# Side-chain replacements in a nanobody against a CdiI protein

The target is a CdiI immunity protein domain-containing protein from Gimesia aquarii, possibly one domain of a longer chain. Its site spans helices and loops bearing aromatic, aliphatic and charged side chains.

Target sequence: MSDDHRDDDDGMEESDPFLFGLFEHLFDDDYPLSEEVIQFRKDFTVKQLGDYLAEYKHYDRYVGEEAIHKWIMDKYSWLPHQIKELSWGELDFILRDNEINEAVQFGHDKYKSD

The binder is a nanobody with this starting sequence: QVQLQESGGGLVQPGGSLRLSCAASGLSISLSLLSWYRQAPGKERELVATTRSGDSSTQYADSVKGRFTISRDNAKNTVSLQMNSLKPEDTAVYYCNLFRLDNLRFEDYWGQGTQVTVSS

Modelled complex:
């Protein structure tokens, strides 16, 4: 899909929305989506990713979005209010991490049994 | 690999009913956000109904609330849309949509659509 937008590894130096990553489907193309639908899909994405992450990291009391917030706090030492103010593009950028990819692969492998 | 097949469309008189069905193959619907969309000629594709896996959370477009009911059957790997009290304004191609996290990305799968025509 995407030809690369290299130089992305150095943080948020691109000013506009990321078209690359976990939320890439929200920007495709032939089927423009209303803002309500986009938000609904973002919420679903965050919940499912967080559930996989919680299981992968063995978070006992954090699932869904809270698991993602827990992971961000542990990795970057941010306060909860800073995390709640992230745009979806900022969140997508932050979640571009090998550990997140491993958690997704873990959940996919565990639950892909047809 | 993943395929969605809609069925149940057709011609119906105003006030009539139809039941659309969408059969998924290639993966289980249990981990998916399932939706019905519709597109009338000259209009944008719009959300009609959506439901989440593993809970009773559903949402409907205002224009169909109380008339349409989305349901899922995980054992048959199908999602359905019961459409009652149909109006000419419901005439459209209806598309089944499956959205889920797969292989490190969210995947968005669409059926080919089924035509619903409400006319006398």
């Amino acid at each position: 899909m995407s030809d690369d937008h290299r130089d992305d590894d150095d943080g948020m130096e691109e000013s506009d929305p990321f078209l690359f990553g976990l939320f890439e489907h929200l920007f495709d193309d032939d089927y423009p989506l209303s803002e309500e639908v986009i938000q609904f899909r973002k919420d679903f994405t965050v919940k499912q990713l967080g559930d996989y992450l919680a299981e992968y990291k063995h978070y006992d009391r954090y699932v869904g979005e809270e698991a993602i917030h827990k992971w961000i706090m542990d990795k970057y030492s941010w306060l909860p209010h800073q995390i709640k103010e992230l745009s979806w593009g900022e969140l997508d950028f932050i979640l571009r991490d090998n550990e997140i990819n491993e958690a997704v692969q873990f959940g996919h492998d565990k639950y892909k049994s047809d | 690999q993943v395929q969605l097949q809609e069925s149940g469309g057709g011609l119906v008189q105003p006030g009539g009913s139809l039941r659309l069905s969408c059969a998924a193959s290639g993966l289980s619907i249990s981990l998916s956000l399932l939706s019905w969309y519709r597109q009338a000629p000259g209009k944008e594709r719009e959300l009609v109904a959506t439901t989440r896996s593993g809970d009773s959370s559903t949402q409907y477009a205002d224009s169909v609330k109380g008339r349409f009911t989305i349901s899922r059957d995980n054992a048959k790997n199908t999602v359905s849309l019961q459409m009652n009290s149909l109006k000419p304004e419901d005439t459209a191609v209806y598309y089944c949509n499956l959205f889920r996290l797969d292989n490190l990305r969210f995947e968005d799968y669409w059926g080919q659509g089924t035509q619903v025509t409400v006319s006398s």

All structures and binding effects here are predicted by computation, not measured. Numbering runs sequentially along each chain, without an antibody scheme. Each step alters the running best, initially the starting binder, and is judged against it.

## S30R

Binder Ser30, in CDR1, has no steady target contact. If we swap in S30R, does the modelled binder hold on any differently?

Yes, it is predicted to hold on better, and S30R is carried forward. Arg30 forms a salt bridge with target Asp114, probably because its long, positive side chain reaches an acid that serine cannot.

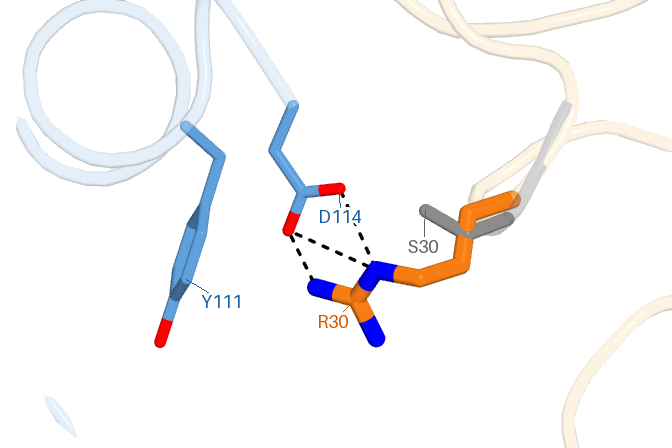
S30R near target Tyr111 and Asp114, with the old side chain gray, the new one orange and target residues blue. Dashes in these pictures mark polar contacts in a single prediction; the text follows the consensus of the predictions, so the two can differ.

## R52Y

Binder Arg52, in CDR2, lies against target Phe40 and Phe44. Is R52Y predicted to give a better, worse or equivalent binder?

A worse one. Tyrosine touches target Phe44 and Lys47 but leaves Phe40, and the binder shifts. A rigid ring may fit here less readily than flexible arginine.

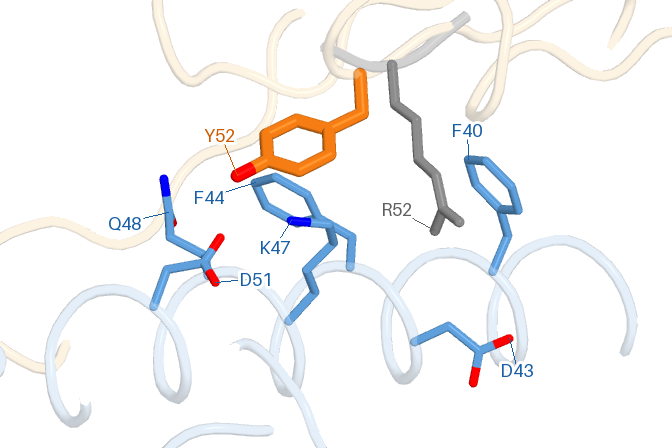
R52Y with target Phe40, Phe44 and Lys47.

## F106L

Binder Phe106, in CDR3, nestles among target Leu22, Phe44, Thr45 and Gln48. Does F106L weaken the predicted interaction?

Yes, it does. In a shifted pose, leucine picks up target Phe23, His25 and Leu26 but loses Phe44 and Gln48. This pocket seems to prefer a broad aromatic ring.

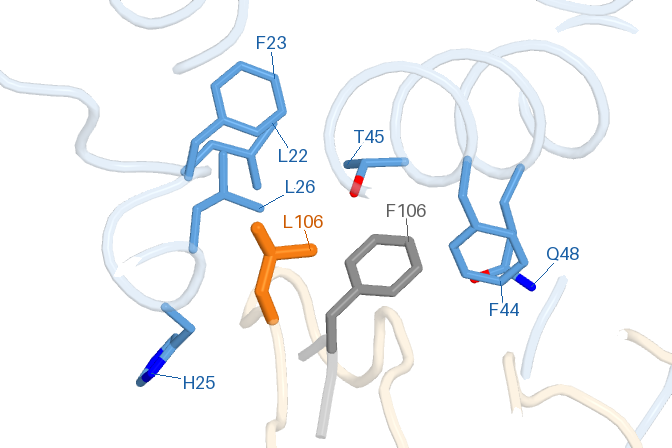
F106L among target Leu22, His25, Phe44 and Gln48.

## L104Y

Binder Leu104, in CDR3, touches target Phe18, Gln105 and His108. Would L104Y be expected to bind more weakly than the running best, or more strongly?

More strongly, and it is kept. Tyrosine retains those neighbours and hydrogen-bonds to target Asp109. Its ring likely preserves the packing while its hydroxyl serves the polar edge.

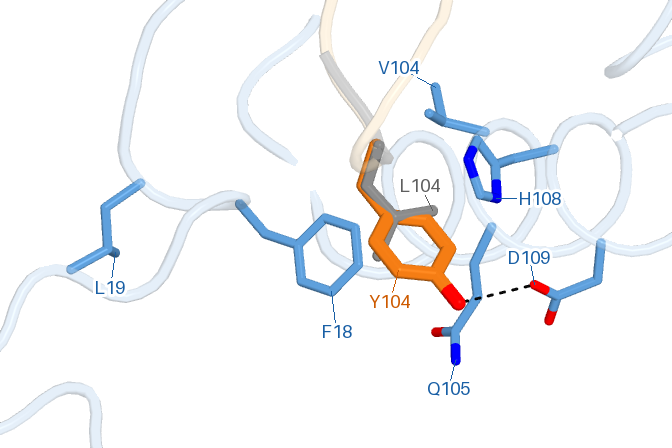
L104Y with target Phe18, Gln105, His108 and Asp109.

## L31N + T50W

Binder Leu31, in CDR1, rests on target Tyr111 and Asp114, and binder Thr50, in CDR2, on target Phe40. Is predicted binding gained or reduced with L31N + T50W?

Greatly reduced. The pose moves, with Asn31 hydrogen-bonding to target Gln48 and Tyr52, and Trp50 still on Phe40. The new bonds apparently cannot compensate, though this step cannot apportion blame.

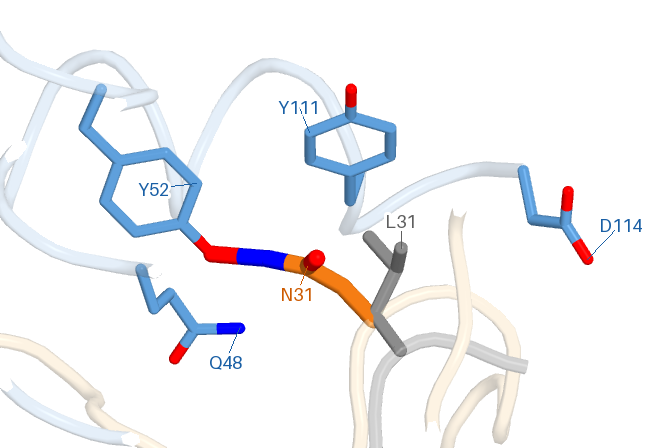
L31N with target Gln48, Tyr52, Tyr111 and Asp114.

## S53E + L101V

Binder Ser53, in CDR2, has no steady partner, while binder Leu101, in CDR3, meets target Tyr52, Val104 and His108. With S53E + L101V, does the predicted hold change?

Yes, it loosens. Glu53 finds no lasting contact, and in a shifted pose Val101 trades target Tyr52 and Val104 for Thr45 and Gln48. Valine may be too short, but neither replacement is isolated.

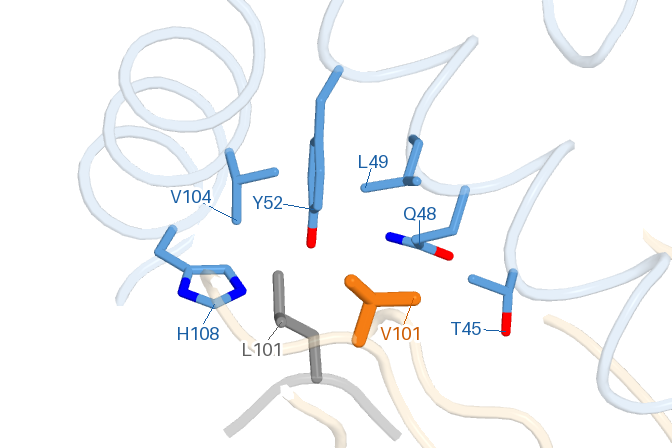
L101V with target Thr45, Gln48, Tyr52 and Val104.

## L101F

Binder Leu101 still meets target Tyr52, Val104 and His108. Should L101F make a better, worse or equivalent binder?

A worse one, by prediction. Phenylalanine keeps those partners and adds target Leu22, but binder Asn103 loses its backbone hydrogen bond to target His108. The bulkier ring probably unsettles the loop.

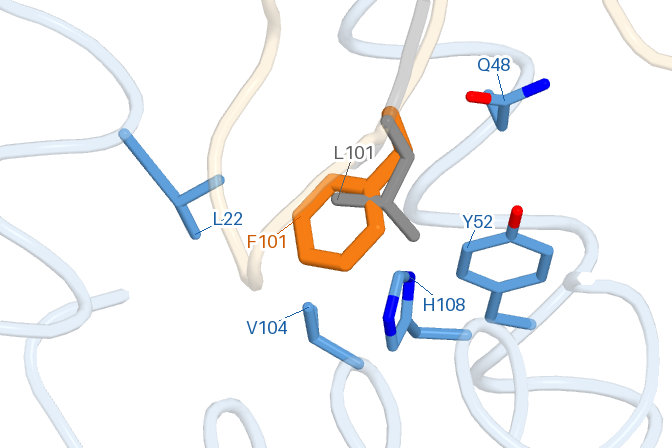
L101F with target Leu22, Tyr52, Val104 and His108.

## L31N

Binder Leu31 leans on target Tyr111 and Asp114. Does L31N alone weaken the computed interaction?

Yes, severely. Asparagine leaves both, making only a backbone hydrogen bond to target Gln48, and CDR3 contacts around target His108 rearrange. A large loss therefore needs no T50W, and a nonpolar side chain seems important here.

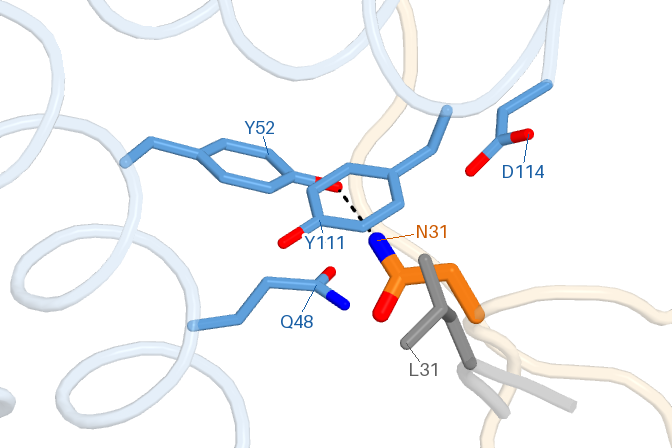
L31N with target Gln48, Tyr111 and Asp114.

## L33I + S53D

Binder Leu33, in CDR1, sits against target Phe40, Arg41 and Phe44, while binder Ser53 has no steady contact. Would L33I + S53D be predicted to bind more weakly or more strongly?

More strongly, and both are carried forward. Ile33 keeps the same partners and Asp53 grazes target Phe44. Binder Arg52 gains a hydrogen bond to the target's Phe40 backbone, while binder Arg30 loses its salt bridge. Better seating of Arg52 may explain the gain, but neither replacement can be credited alone.

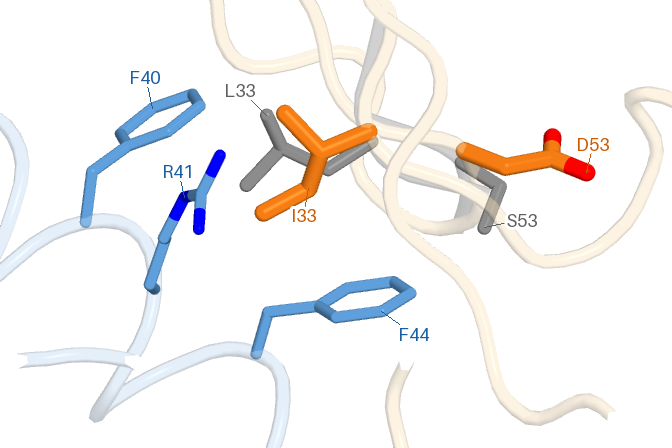
L33I + S53D with target Phe40, Arg41 and Phe44.

## D102Y

Binder Asp102, in CDR3, only brushes target His108. Is modelled binding gained or reduced with D102Y?

Sharply reduced. No reliable pose emerges, so contacts cannot explain the loss. Perhaps the loop's shape depends on a small or acidic residue here.

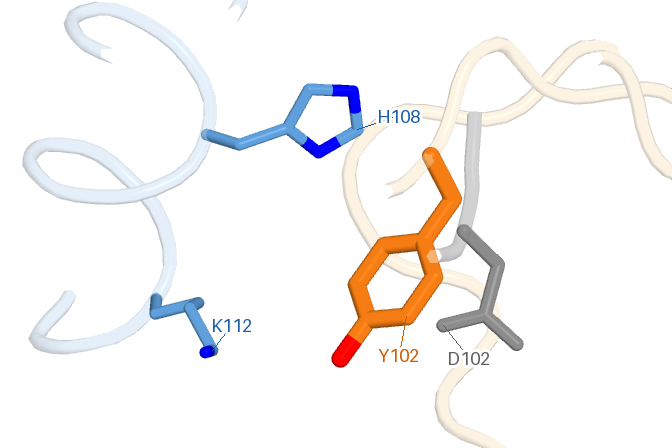
D102Y near target His108 and Lys112.

## L101F + D102Y

Binder Leu101 now touches target Val104 and His108, with binder Asp102 skimming the latter. If we swap in L101F + D102Y, is the expected hold any different?

Yes, it is far weaker. Phe101 meets target Thr45 and Val104, and Tyr102 lies on target His108, but the pose shifts and binder Tyr104 loses its bond to target Asp109. Each replacement also fares badly alone, and together they probably distort CDR3.

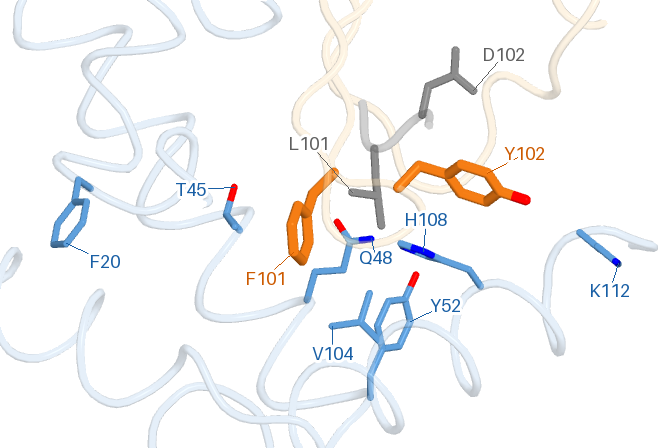
L101F + D102Y with target Thr45, Val104 and His108.

## S28T

Binder Ser28, in CDR1, has no lasting contact in the running best. Is S28T predicted to be better, worse or equivalent?

About equivalent, so serine stays. Threonine only grazes target Lys112, and an extra methyl at the rim likely matters little.

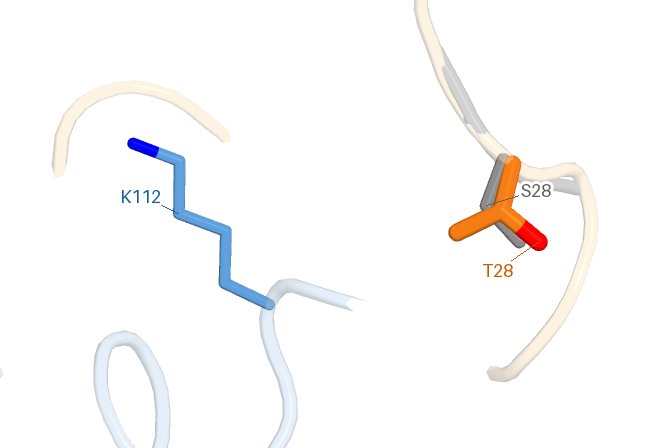
S28T beside target Lys112.

## L31N

Binder Leu31 now rests on target Tyr111 alone. Does L31N weaken the predicted interaction in this background?

Yes, drastically, and no dependable pose is found. The repeated loss suggests that leucine's hydrophobic contact with Tyr111 helps anchor CDR1.

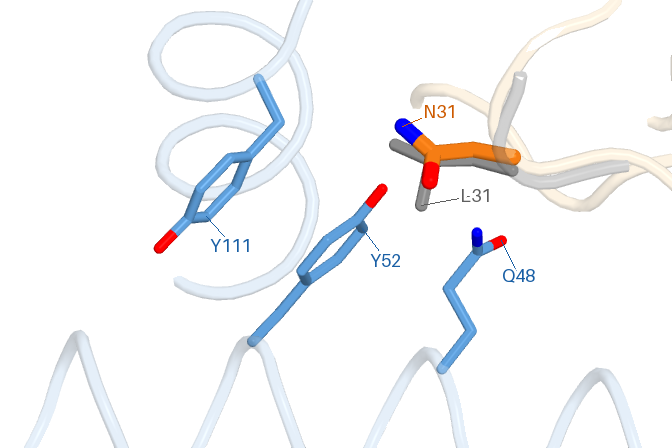
L31N with target Gln48, Tyr52 and Tyr111.

## Y104R + R105S

In CDR3, binder Tyr104 touches target Gln105 and His108 and hydrogen-bonds to Asp109, while binder Arg105 skims target Leu19 and Phe20. Would Y104R + R105S be expected to bind more weakly or more strongly?

Far more weakly. Arg104 bonds to target Asn101 instead, Ser105 has no steady partner, and the shift pulls binder Phe99 and Phe106 off target Phe44. Losing tyrosine's contacts is a plausible cause, though R105S may contribute.

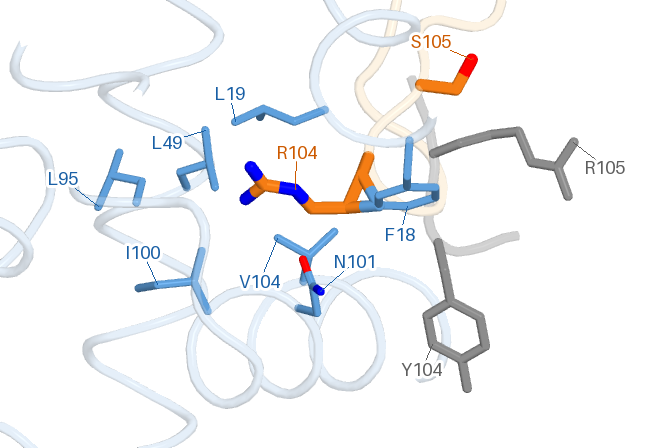
Y104R + R105S, with the old binder laid onto the new pose, near target Phe18, Leu19 and Asn101.

## R52Y

Binder Arg52 lies on target Phe40 and Phe44, and now also bonds to the Phe40 backbone. Is predicted binding gained or reduced with R52Y?

Heavily reduced. Tyrosine again settles on target Phe44 and Lys47 as the binder shifts. Forfeiting the hydrogen bond may be why the penalty is larger this time.

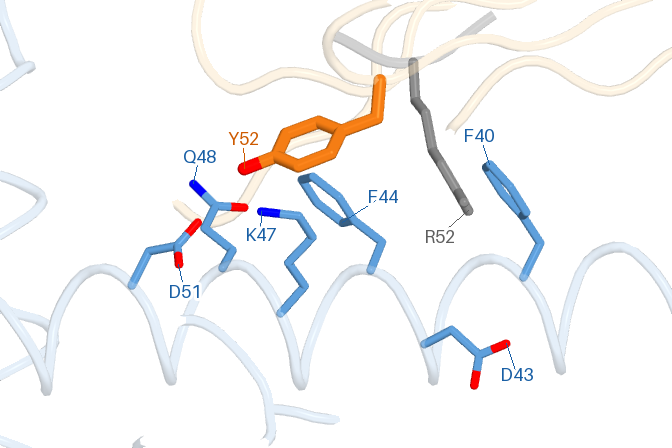
R52Y with target Phe40, Phe44 and Lys47.

## R52Y + L101F

Binder Arg52 engages target Phe40 and Phe44, and binder Leu101 target Val104 and His108. With R52Y + L101F, does the modelled binder hold on differently?

Yes, it loses much of its predicted hold. Tyr52 touches target Phe40, Phe44 and Lys47 without the backbone bond, Phe101 keeps only target Val104, and binder Tyr104 leaves target Asp109. Neither ring appears to offset the other's drawbacks.

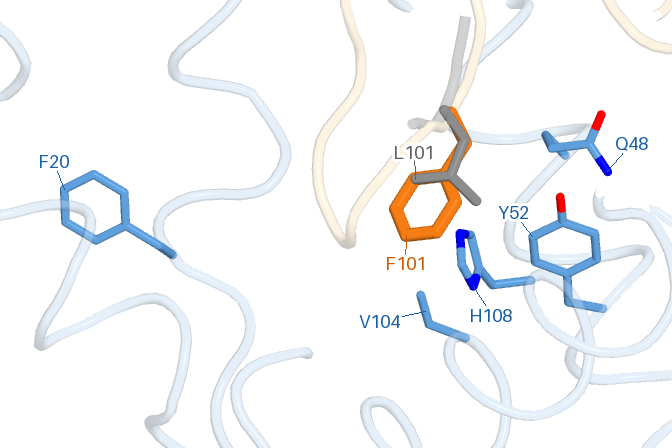
L101F with target Tyr52, Val104 and His108.

## The resulting design

The best design carries S30R + L33I + S53D + L104Y. It is predicted to bind far better than the start, with moderate confidence in its modelled interface.

Its sequence is: QVQLQESGGGLVQPGGSLRLSCAASGLSIRLSILSWYRQAPGKERELVATTRDGDSSTQYADSVKGRFTISRDNAKNTVSLQMNSLKPEDTAVYYCNLFRLDNYRFEDYWGQGTQVTVSS

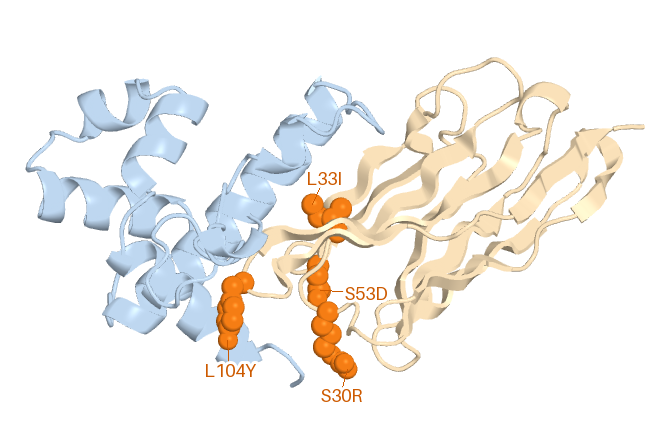
The final complex, with the target pale blue, the binder pale orange and side chains that differ from the start as orange spheres.

## What this target wants

The predictions favor covering target Phe40 and Phe44 with aliphatic Ile33, flexible Arg52 and aromatic Phe106 from the binder. Binder Phe99, Asn97 and Asp108 engage target Arg41, though none is varied here.

Around target Val104, His108 and Asp109, they favor a medium-sized leucine at binder position 101 and a hydrogen-bonding tyrosine at 104, while target Tyr111 appears to need nonpolar Leu31 against it. Binder Arg30 helps when introduced, but its salt bridge does not persist, and Asp53 is supported only together with Ile33.

The predictions argue against asparagine at binder position 31, tyrosine at 52 or 102, phenylalanine at 101 and leucine at 106. New contacts tend not to pay when they displace established ones.